# Mutating a nanobody against tyrosyl-tRNA synthetase

The nanobody covers a patch of tyrosyl-tRNA synthetase from Bacilli in which a short loop runs between two helices, with strands alongside. Every structure and outcome here is a computed prediction, with no laboratory measurement behind it.

Target sequence: MMPIRISQALFSGDLKSLSAKELKDGFKDVPQVTLSNDTTNIVEVLIETGISPSKRQAREDVNNGAIYINGERQQDVNYALAPEDKIDGEFTIIRRGKKKYFMVNYQ

Starting nanobody: QVQLVESGGGLVRTGGSLRLSCAASGSINSPLVFKWYRQAPGLQREWIATISSEGDTYYASSVEGRFTGSRENEETVYLYLNNLEPEDTAVYYCEVVLWDEAKYYWGQGTQVTVSS

Co-folded model of the target and the binder:
Amino acid sequence: MMPIRISQALFSGDLKSLSAKELKDGFKDVPQVTLSNDTTNIVEVLIETGISPSKRQAREDVNNGAIYINGERQQDVNYALAPEDKIDGEFTIIRRGKKKYFMVNYQ
Amino acid sequence: QVQLVESGGGLVRTGGSLRLSCAASGSINSPLVFKWYRQAPGLQREWIATISSEGDTYYASSVEGRFTGSRENEETVYLYLNNLEPEDTAVYYCEVVLWDEAKYYWGQGTQVTVSS
Repeated sequence: MMPIRISQALFSGDLKSLSAKELKDGFKDVPQVTLSNDTTNIVEVLIETGISPSKRQAREDVNNGAIYINGERQQDVNYALAPEDKIDGEFTIIRRGKKKYFMVNYQ
Repeated sequence: QVQLVESGGGLVRTGGSLRLSCAASGSINSPLVFKWYRQAPGLQREWIATISSEGDTYYASSVEGRFTGSRENEETVYLYLNNLEPEDTAVYYCEVVLWDEAKYYWGQGTQVTVSS
């Protein structure tokens, strides 16, 4: 069990050092949101999941560098989520701004 | 503090229609996003629709074309269920998201039963 390691990764935003199990354990208390496998455009992802309240806000957040996918900033409003954005093929961690994390689960 | 009230569930025949409603109340100072889910007995809860703060709608493929969401105002949404099938039988839940707080609140659910 590595709670200190998980806490440090969450604090630093370096999620790549953690296993899928560690991420599930570390993110069990963050909002769990659902995304259709058919939805890949980053702006539509943010709206469908409720992470952004509108298309305008979603585009603004992406353009301004406030959106991170699995710890990596994404600023291309035309970006399409790819299979490698799924950790263990199961979930994706999205951060909005400095502190708001979401676990995206697929259906 | 936010509270949700769902209503409009009931018993209908195959091919029938219902209108569900979800109204949020309380201390609301941010844009609201509404989401609809359903859970049939023995199955996992399924996302079915999202209604953005500006009224844009997104649907799961299982209900697209048959269900329509709409926003009455900032705090109330509807979900129109058309051409209902027995497989649509479930408890339907509303969830509201306070965007600026990243807080999610759930309603108590409303039962929809579709008979053959």

Numbering is sequential along each chain, without an antibody numbering scheme. Each candidate changes one binder residue in the baseline, the best design so far.

## Tryptophan in place of Thr50

Problem: Which way does predicted affinity move with tryptophan in place of Thr50, in CDR2?

Solution: Sharply downward. Threonine rests against the target's Glu48 and hydrogen-bonds to its backbone. With tryptophan, the binder cannot be placed reliably, which suggests that the large ring does not fit. Thr50 stays.

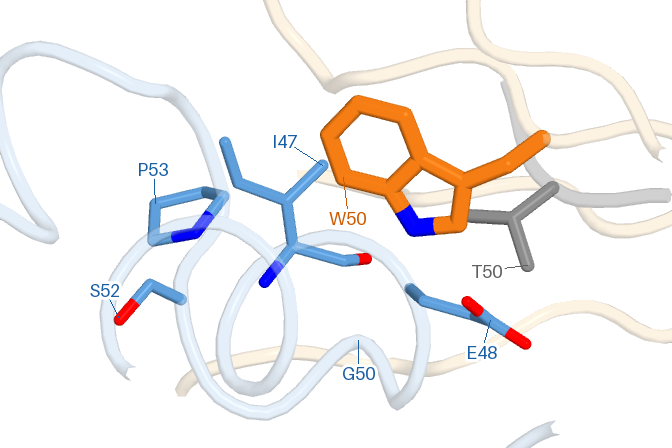
Tryptophan (orange) in place of Thr50 (gray), with target residues in blue, including Ile47, Glu48 and Pro53. Each close-up shows one of several predicted models, with close polar atoms joined by dashes; the text goes by what most predictions agree on, which may be fewer bonds.

## Glycine in place of Glu101

Problem: With glycine in place of Glu101, in CDR3, is the binder predicted to attach better?

Solution: Yes, and this becomes the baseline. Both residues only graze the target's Lys100. Binder Tyr58 gains a hydrogen bond to target Glu44, while binder Ala102 loses its packing against target Lys100, and binder Tyr104 against target Val33 and Phe102. These contacts do not clearly explain the gain; glycine may let the loop bend more easily.

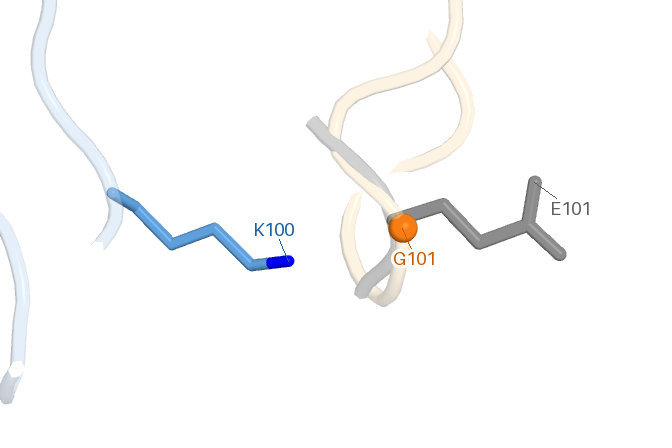
Glycine in place of Glu101, with the target's Lys100.

## Isoleucine in place of Pro31

Problem: Predict how isoleucine in place of Pro31, in CDR1, affects target engagement.

Solution: Probably much weaker engagement. The binder's proline lies against the target's Pro53, and isoleucine leaves the binding position uncertain. Proline's compact ring may both fit the contact and hold the loop in shape. It is retained.

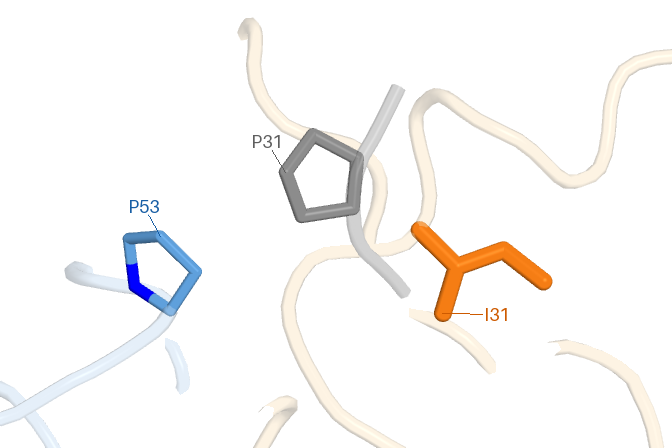
Isoleucine in place of Pro31, laid onto the earlier design's pose, with the target's Pro53.

## Aspartate in place of Ser52

Problem: Which is predicted to bind more tightly, the baseline or a candidate with aspartate in place of Ser52, in CDR2?

Solution: The baseline, by far. Serine only brushes the target's Ile47 and Pro53, yet aspartate yields no dependable model of the complex. A charge may be poorly tolerated beside these nonpolar residues.

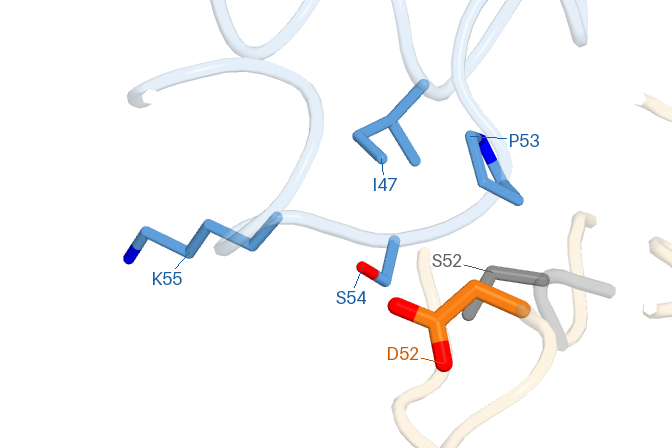
Aspartate in place of Ser52, with the target's Ile47, Pro53, Ser54 and Lys55.

## Serine in place of Ala102

Problem: Does serine in place of Ala102, in CDR3, affect predicted binding?

Solution: It seems to: binding weakens, so alanine stays. Alanine's methyl group meets the target's Phe102, whereas serine merely skims target Lys100. Binder Asp100 gains a backbone hydrogen bond to that lysine, apparently too little to repay the lost nonpolar contact.

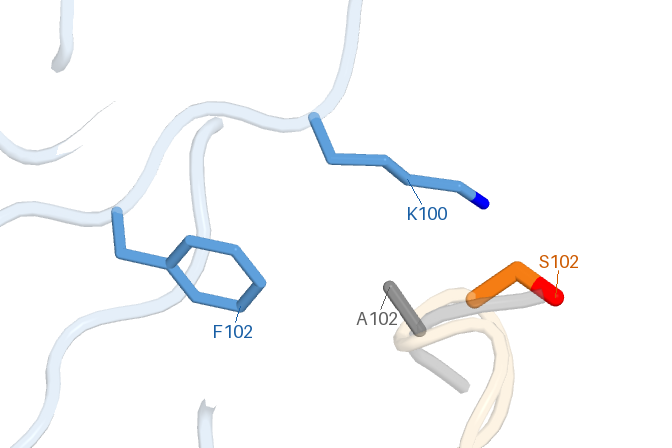
Serine in place of Ala102, with the target's Lys100 and Phe102.

## Phenylalanine in place of Trp99

Problem: If built, would a candidate with phenylalanine in place of Trp99, in CDR3, be expected to beat the baseline?

Solution: Probably not; it would fall short. Tryptophan lies against the target's Pro53, Gln57 and Arg96, and its backbone hydrogen-bonds to Arg96. Phenylalanine keeps only a faint contact with Arg96. Its shorter, wholly nonpolar side chain seems ill suited to this partly polar site.

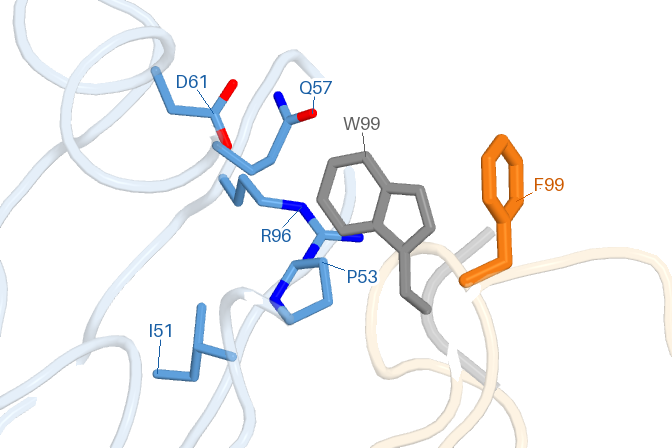
Phenylalanine in place of Trp99, with target residues including Pro53, Gln57 and Arg96.

## Aspartate in place of Glu54

Problem: Where does predicted affinity go with aspartate in place of Glu54, in CDR2?

Solution: Downward, so glutamate remains. It rests against the target's Ser54, while aspartate makes only glancing contact with target Pro53, Ser54 and Lys55. The charge is unchanged, so the shorter reach is the likely cost.

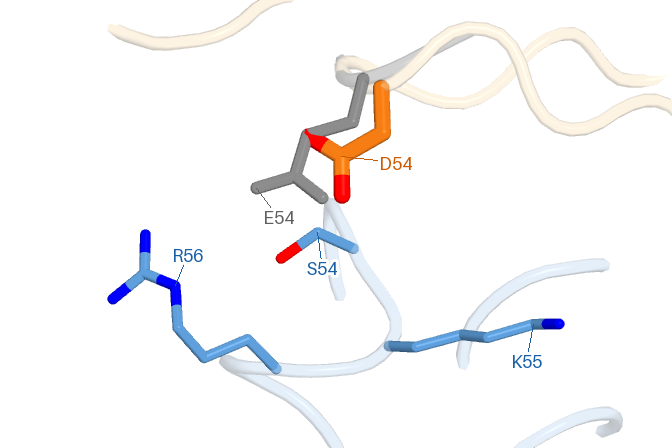
Aspartate in place of Glu54, with the target's Ser54, Lys55 and Arg56.

## Leucine in place of Lys35

Problem: Is attachment expected to improve with leucine in place of Lys35, in CDR1?

Solution: Yes, and leucine joins Gly101 in the baseline. Lysine hydrogen-bonds to the backbone of target Thr49; leucine just grazes target Glu48 and Thr49. However, binder Ala102 regains its packing against target Lys100, as does binder Tyr104 against target Val33 and Phe102. Removing a charge from the interface may let CDR3 settle closer.

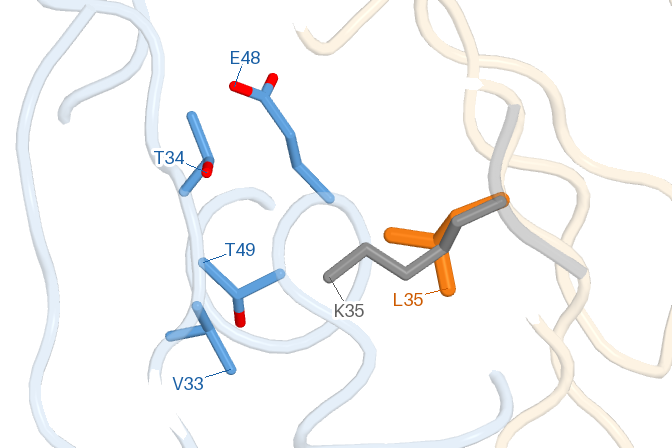
Leucine in place of Lys35, with the target's Val33, Thr34, Glu48 and Thr49.

## Leucine in place of Tyr58

Problem: What is the predicted consequence of leucine in place of Tyr58, in CDR2?

Solution: Probably weaker engagement, and tyrosine is kept. Both residues lie against the target's Glu44, Ile47 and Glu48. New contacts include a salt bridge from binder Glu54 to target Arg56, but binder Pro31 leaves target Pro53 and binder Trp47 leaves target Thr34. The broad ring may seat the binder better.

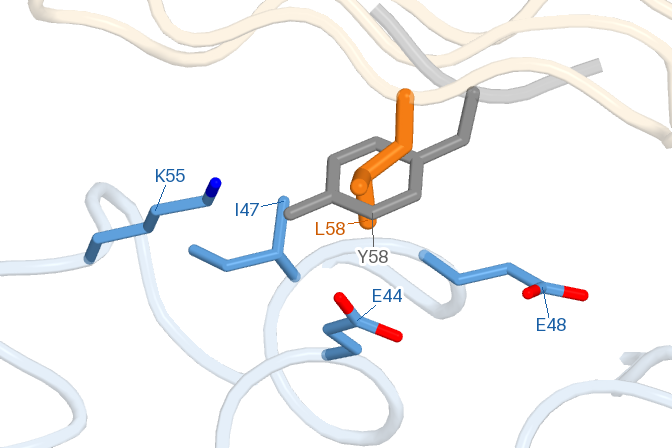
Leucine in place of Tyr58, with the target's Glu44, Ile47, Glu48 and Lys55.

## Aspartate in place of Ser52, with Leu35 present

Problem: Compare aspartate in place of Ser52 with the current baseline: which is modelled to bind more tightly?

Solution: The baseline. Aspartate trades serine's light contact with target Ile47 and Pro53 for packing against target Ser54. Gains include the salt bridge from binder Glu54 to target Arg56, but the binder's Pro31, Trp47 and Thr50 lose their packing against target Pro53, Thr34 and Glu48, respectively. Accommodating aspartate appears to unsettle its neighbours.

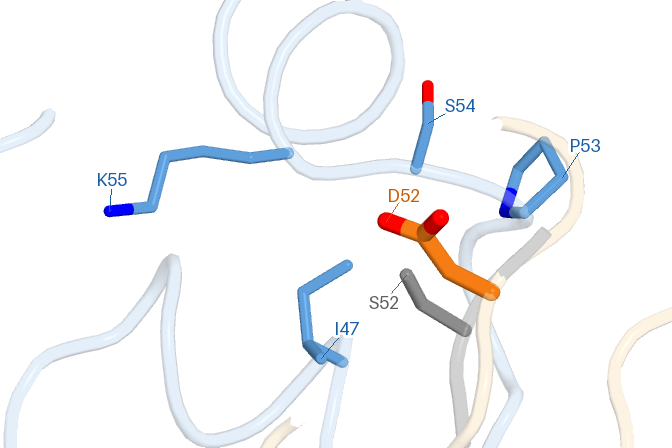
Aspartate in place of Ser52, with the target's Ile47, Pro53, Ser54 and Lys55.

## Serine in place of Ala102, with Leu35 present

Problem: On this baseline, does serine in place of Ala102 alter predicted binding?

Solution: It appears to weaken it, so alanine stays. Alanine now sits against both Lys100 and Phe102 of the target, and serine retains just a trace of the lysine contact. A hydroxyl seems a poor partner for this surface.

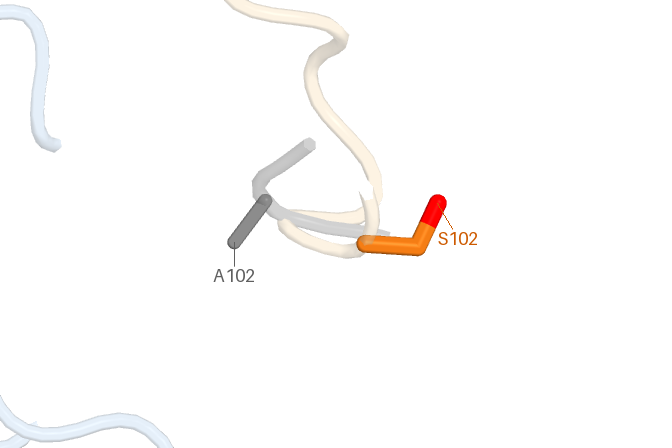
Serine in place of Ala102, with the old binder laid onto the new pose and no target residue close enough to draw.

## Isoleucine in place of Val33

Problem: Would isoleucine in place of the binder's Val33, in CDR1, be expected to outdo the baseline?

Solution: Probably not; it would fall far short. Valine sits against the target's Pro53, and with isoleucine no trustworthy binding position emerges. Even one extra carbon may overfill the space.

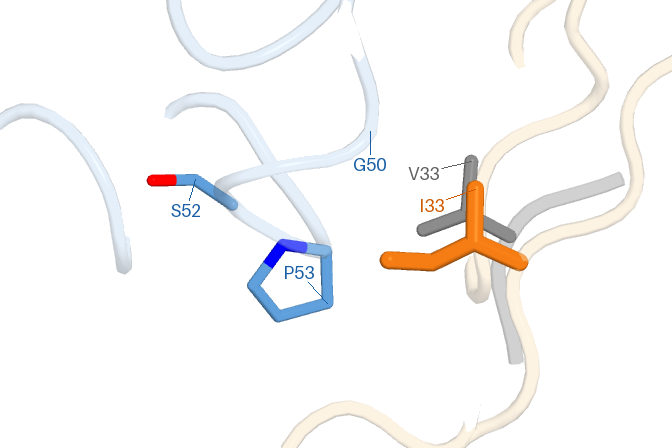
Isoleucine in place of Val33, with the target's Gly50, Ser52 and Pro53.

## Histidine in place of Thr50

Problem: In which direction does histidine in place of Thr50 move predicted affinity?

Solution: Steeply downward, so threonine stays. Histidine gives up threonine's hold on target Glu48 to contact target Ile47 and Pro53 and hydrogen-bond to their backbones. The binder shifts, gaining some contacts, but its Pro31 leaves target Pro53, and its Trp47 loses target Thr34 and a backbone hydrogen bond to target Gln107. Like tryptophan, histidine is probably too bulky.

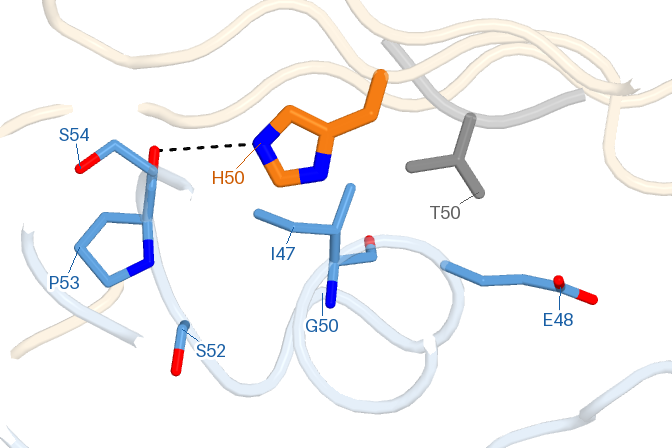
Histidine in place of Thr50, with target residues including Ile47, Glu48 and Pro53.

## Glycine in place of Ser52

Problem: Does the modelled binder attach better with glycine in place of Ser52?

Solution: No, less well, and serine remains. Glycine loses serine's slight contact with target Ile47 and only brushes target Pro53. Binder Glu54 forms the salt bridge to target Arg56, but binder Pro31 and Trp47 suffer the same losses as with His50. Since aspartate also fares worse, serine's particular size and polarity may help position CDR2.

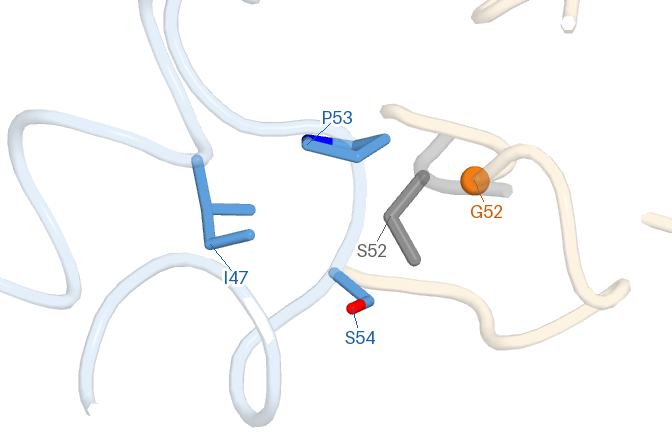
Glycine in place of Ser52, with the target's Ile47, Pro53 and Ser54.

## Tryptophan in place of Ser53

Problem: Predict the effect on engagement of tryptophan in place of Ser53, in CDR2.

Solution: Probably far weaker engagement, so serine is kept. Both residues touch the target's Pro53 and hydrogen-bond to it backbone to backbone, but only serine also bonds to that backbone through its side chain. Losing the hydroxyl and adding bulk may both contribute.

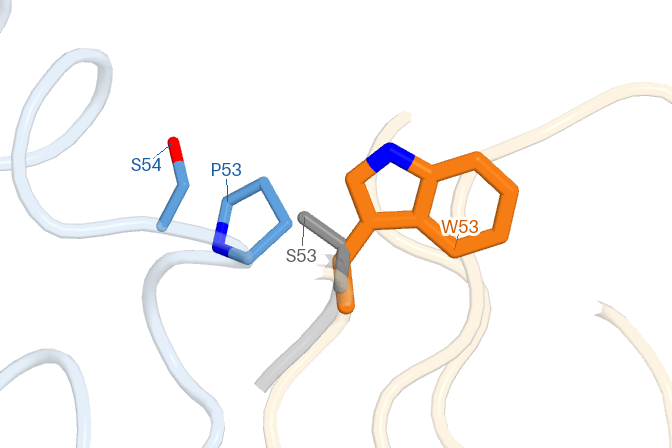
Tryptophan in place of Ser53, with the target's Pro53 and Ser54.

## Histidine in place of Val33

Problem: Which should bind more tightly in the models, the baseline or histidine in place of the binder's Val33?

Solution: The baseline, by a wide margin. Valine's contact with target Pro53 gives way to a complex too uncertain to interpret. Histidine and isoleucine differ in polarity but are both larger than valine, which points to limited room.

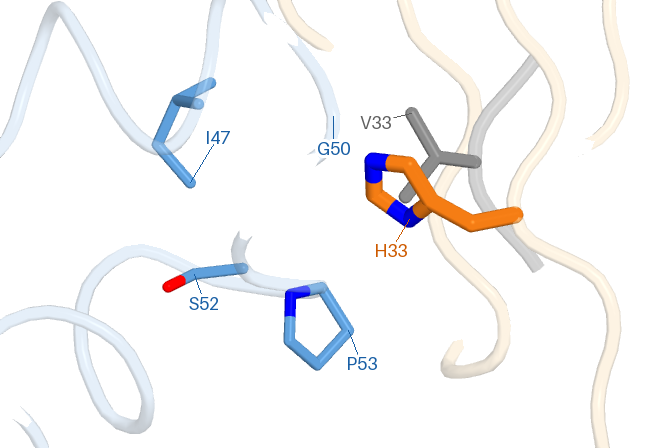
Histidine in place of Val33, with the target's Ile47, Gly50, Ser52 and Pro53.

## Leucine in place of Glu54

Problem: Does leucine in place of Glu54 make a difference to predicted binding?

Solution: It seems to: binding weakens greatly, and glutamate stays. Glutamate lies against target Ser54, whereas the leucine candidate has no reliable placement. Taken with the aspartate result, this suggests that both length and negative charge matter near the target's Lys55 and Arg56.

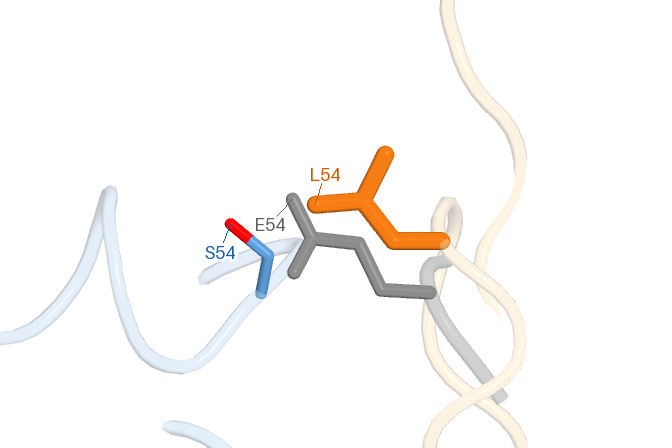
Leucine in place of Glu54, with the target's Ser54.

## Tyrosine in place of Trp99

Problem: Would a binder with tyrosine in place of Trp99 be expected to beat the baseline?

Solution: Most likely, yes, and the mutation is carried forward. Tyrosine keeps tryptophan's contacts with the target's Ser52, Pro53, Gln57 and Arg96, including the backbone hydrogen bond to Arg96. It adds hydrogen bonds to target Gln57 and Asp61. Phenylalanine fell short on an earlier baseline, so the hydroxyl is the likely advantage.

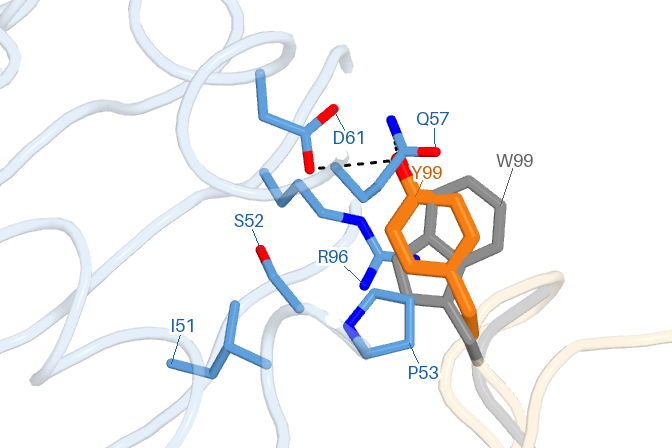
Tyrosine in place of Trp99, with target residues including Pro53, Gln57, Asp61 and Arg96.

## The resulting design

The best design carries Leu35, Tyr99 and Gly101. It is predicted to bind far better than the starting nanobody, with a confidently modelled interface.

Final sequence: QVQLVESGGGLVRTGGSLRLSCAASGSINSPLVFLWYRQAPGLQREWIATISSEGDTYYASSVEGRFTGSRENEETVYLYLNNLEPEDTAVYYCEVVLYDGAKYYWGQGTQVTVSS

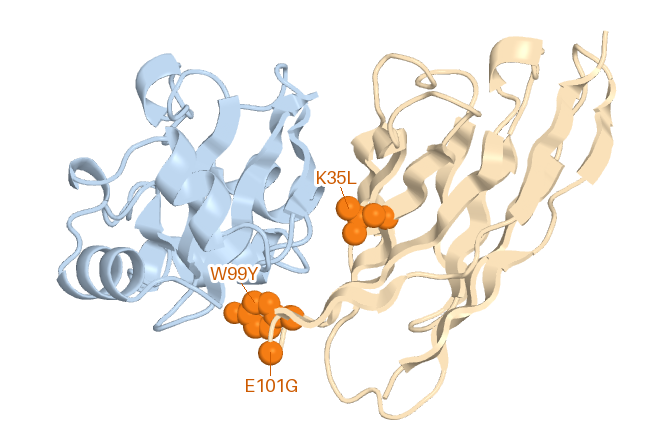
The final complex, with the target pale blue, the binder pale orange and the mutated side chains as orange spheres.

## What this target wants from a binder

The predictions favor compact residues around the target's Pro53: binder Pro31, Val33 and Ser53, supported by Ser52. Along the target helix bearing Glu44, Ile47 and Glu48, they favor a small hydrogen-bonding threonine at binder position 50 and an aromatic ring at 58. Binder position 54 prefers a long acidic side chain, and 99 a ring whose hydroxyl reaches target Gln57 and Asp61.

On the target's strands, binder Trp47 covers Thr34 and Gln107, while binder Ala102 and Tyr104 supply packing around Phe102. Leucine at binder position 35 and glycine at 101 are preferred despite little direct contact.

The models argue against extra bulk at binder positions 31, 33, 50 and 53, aspartate or glycine at 52, and serine at 102. They also disfavor mutations that win new polar contacts while pulling the binder's Pro31 and Trp47 out of place.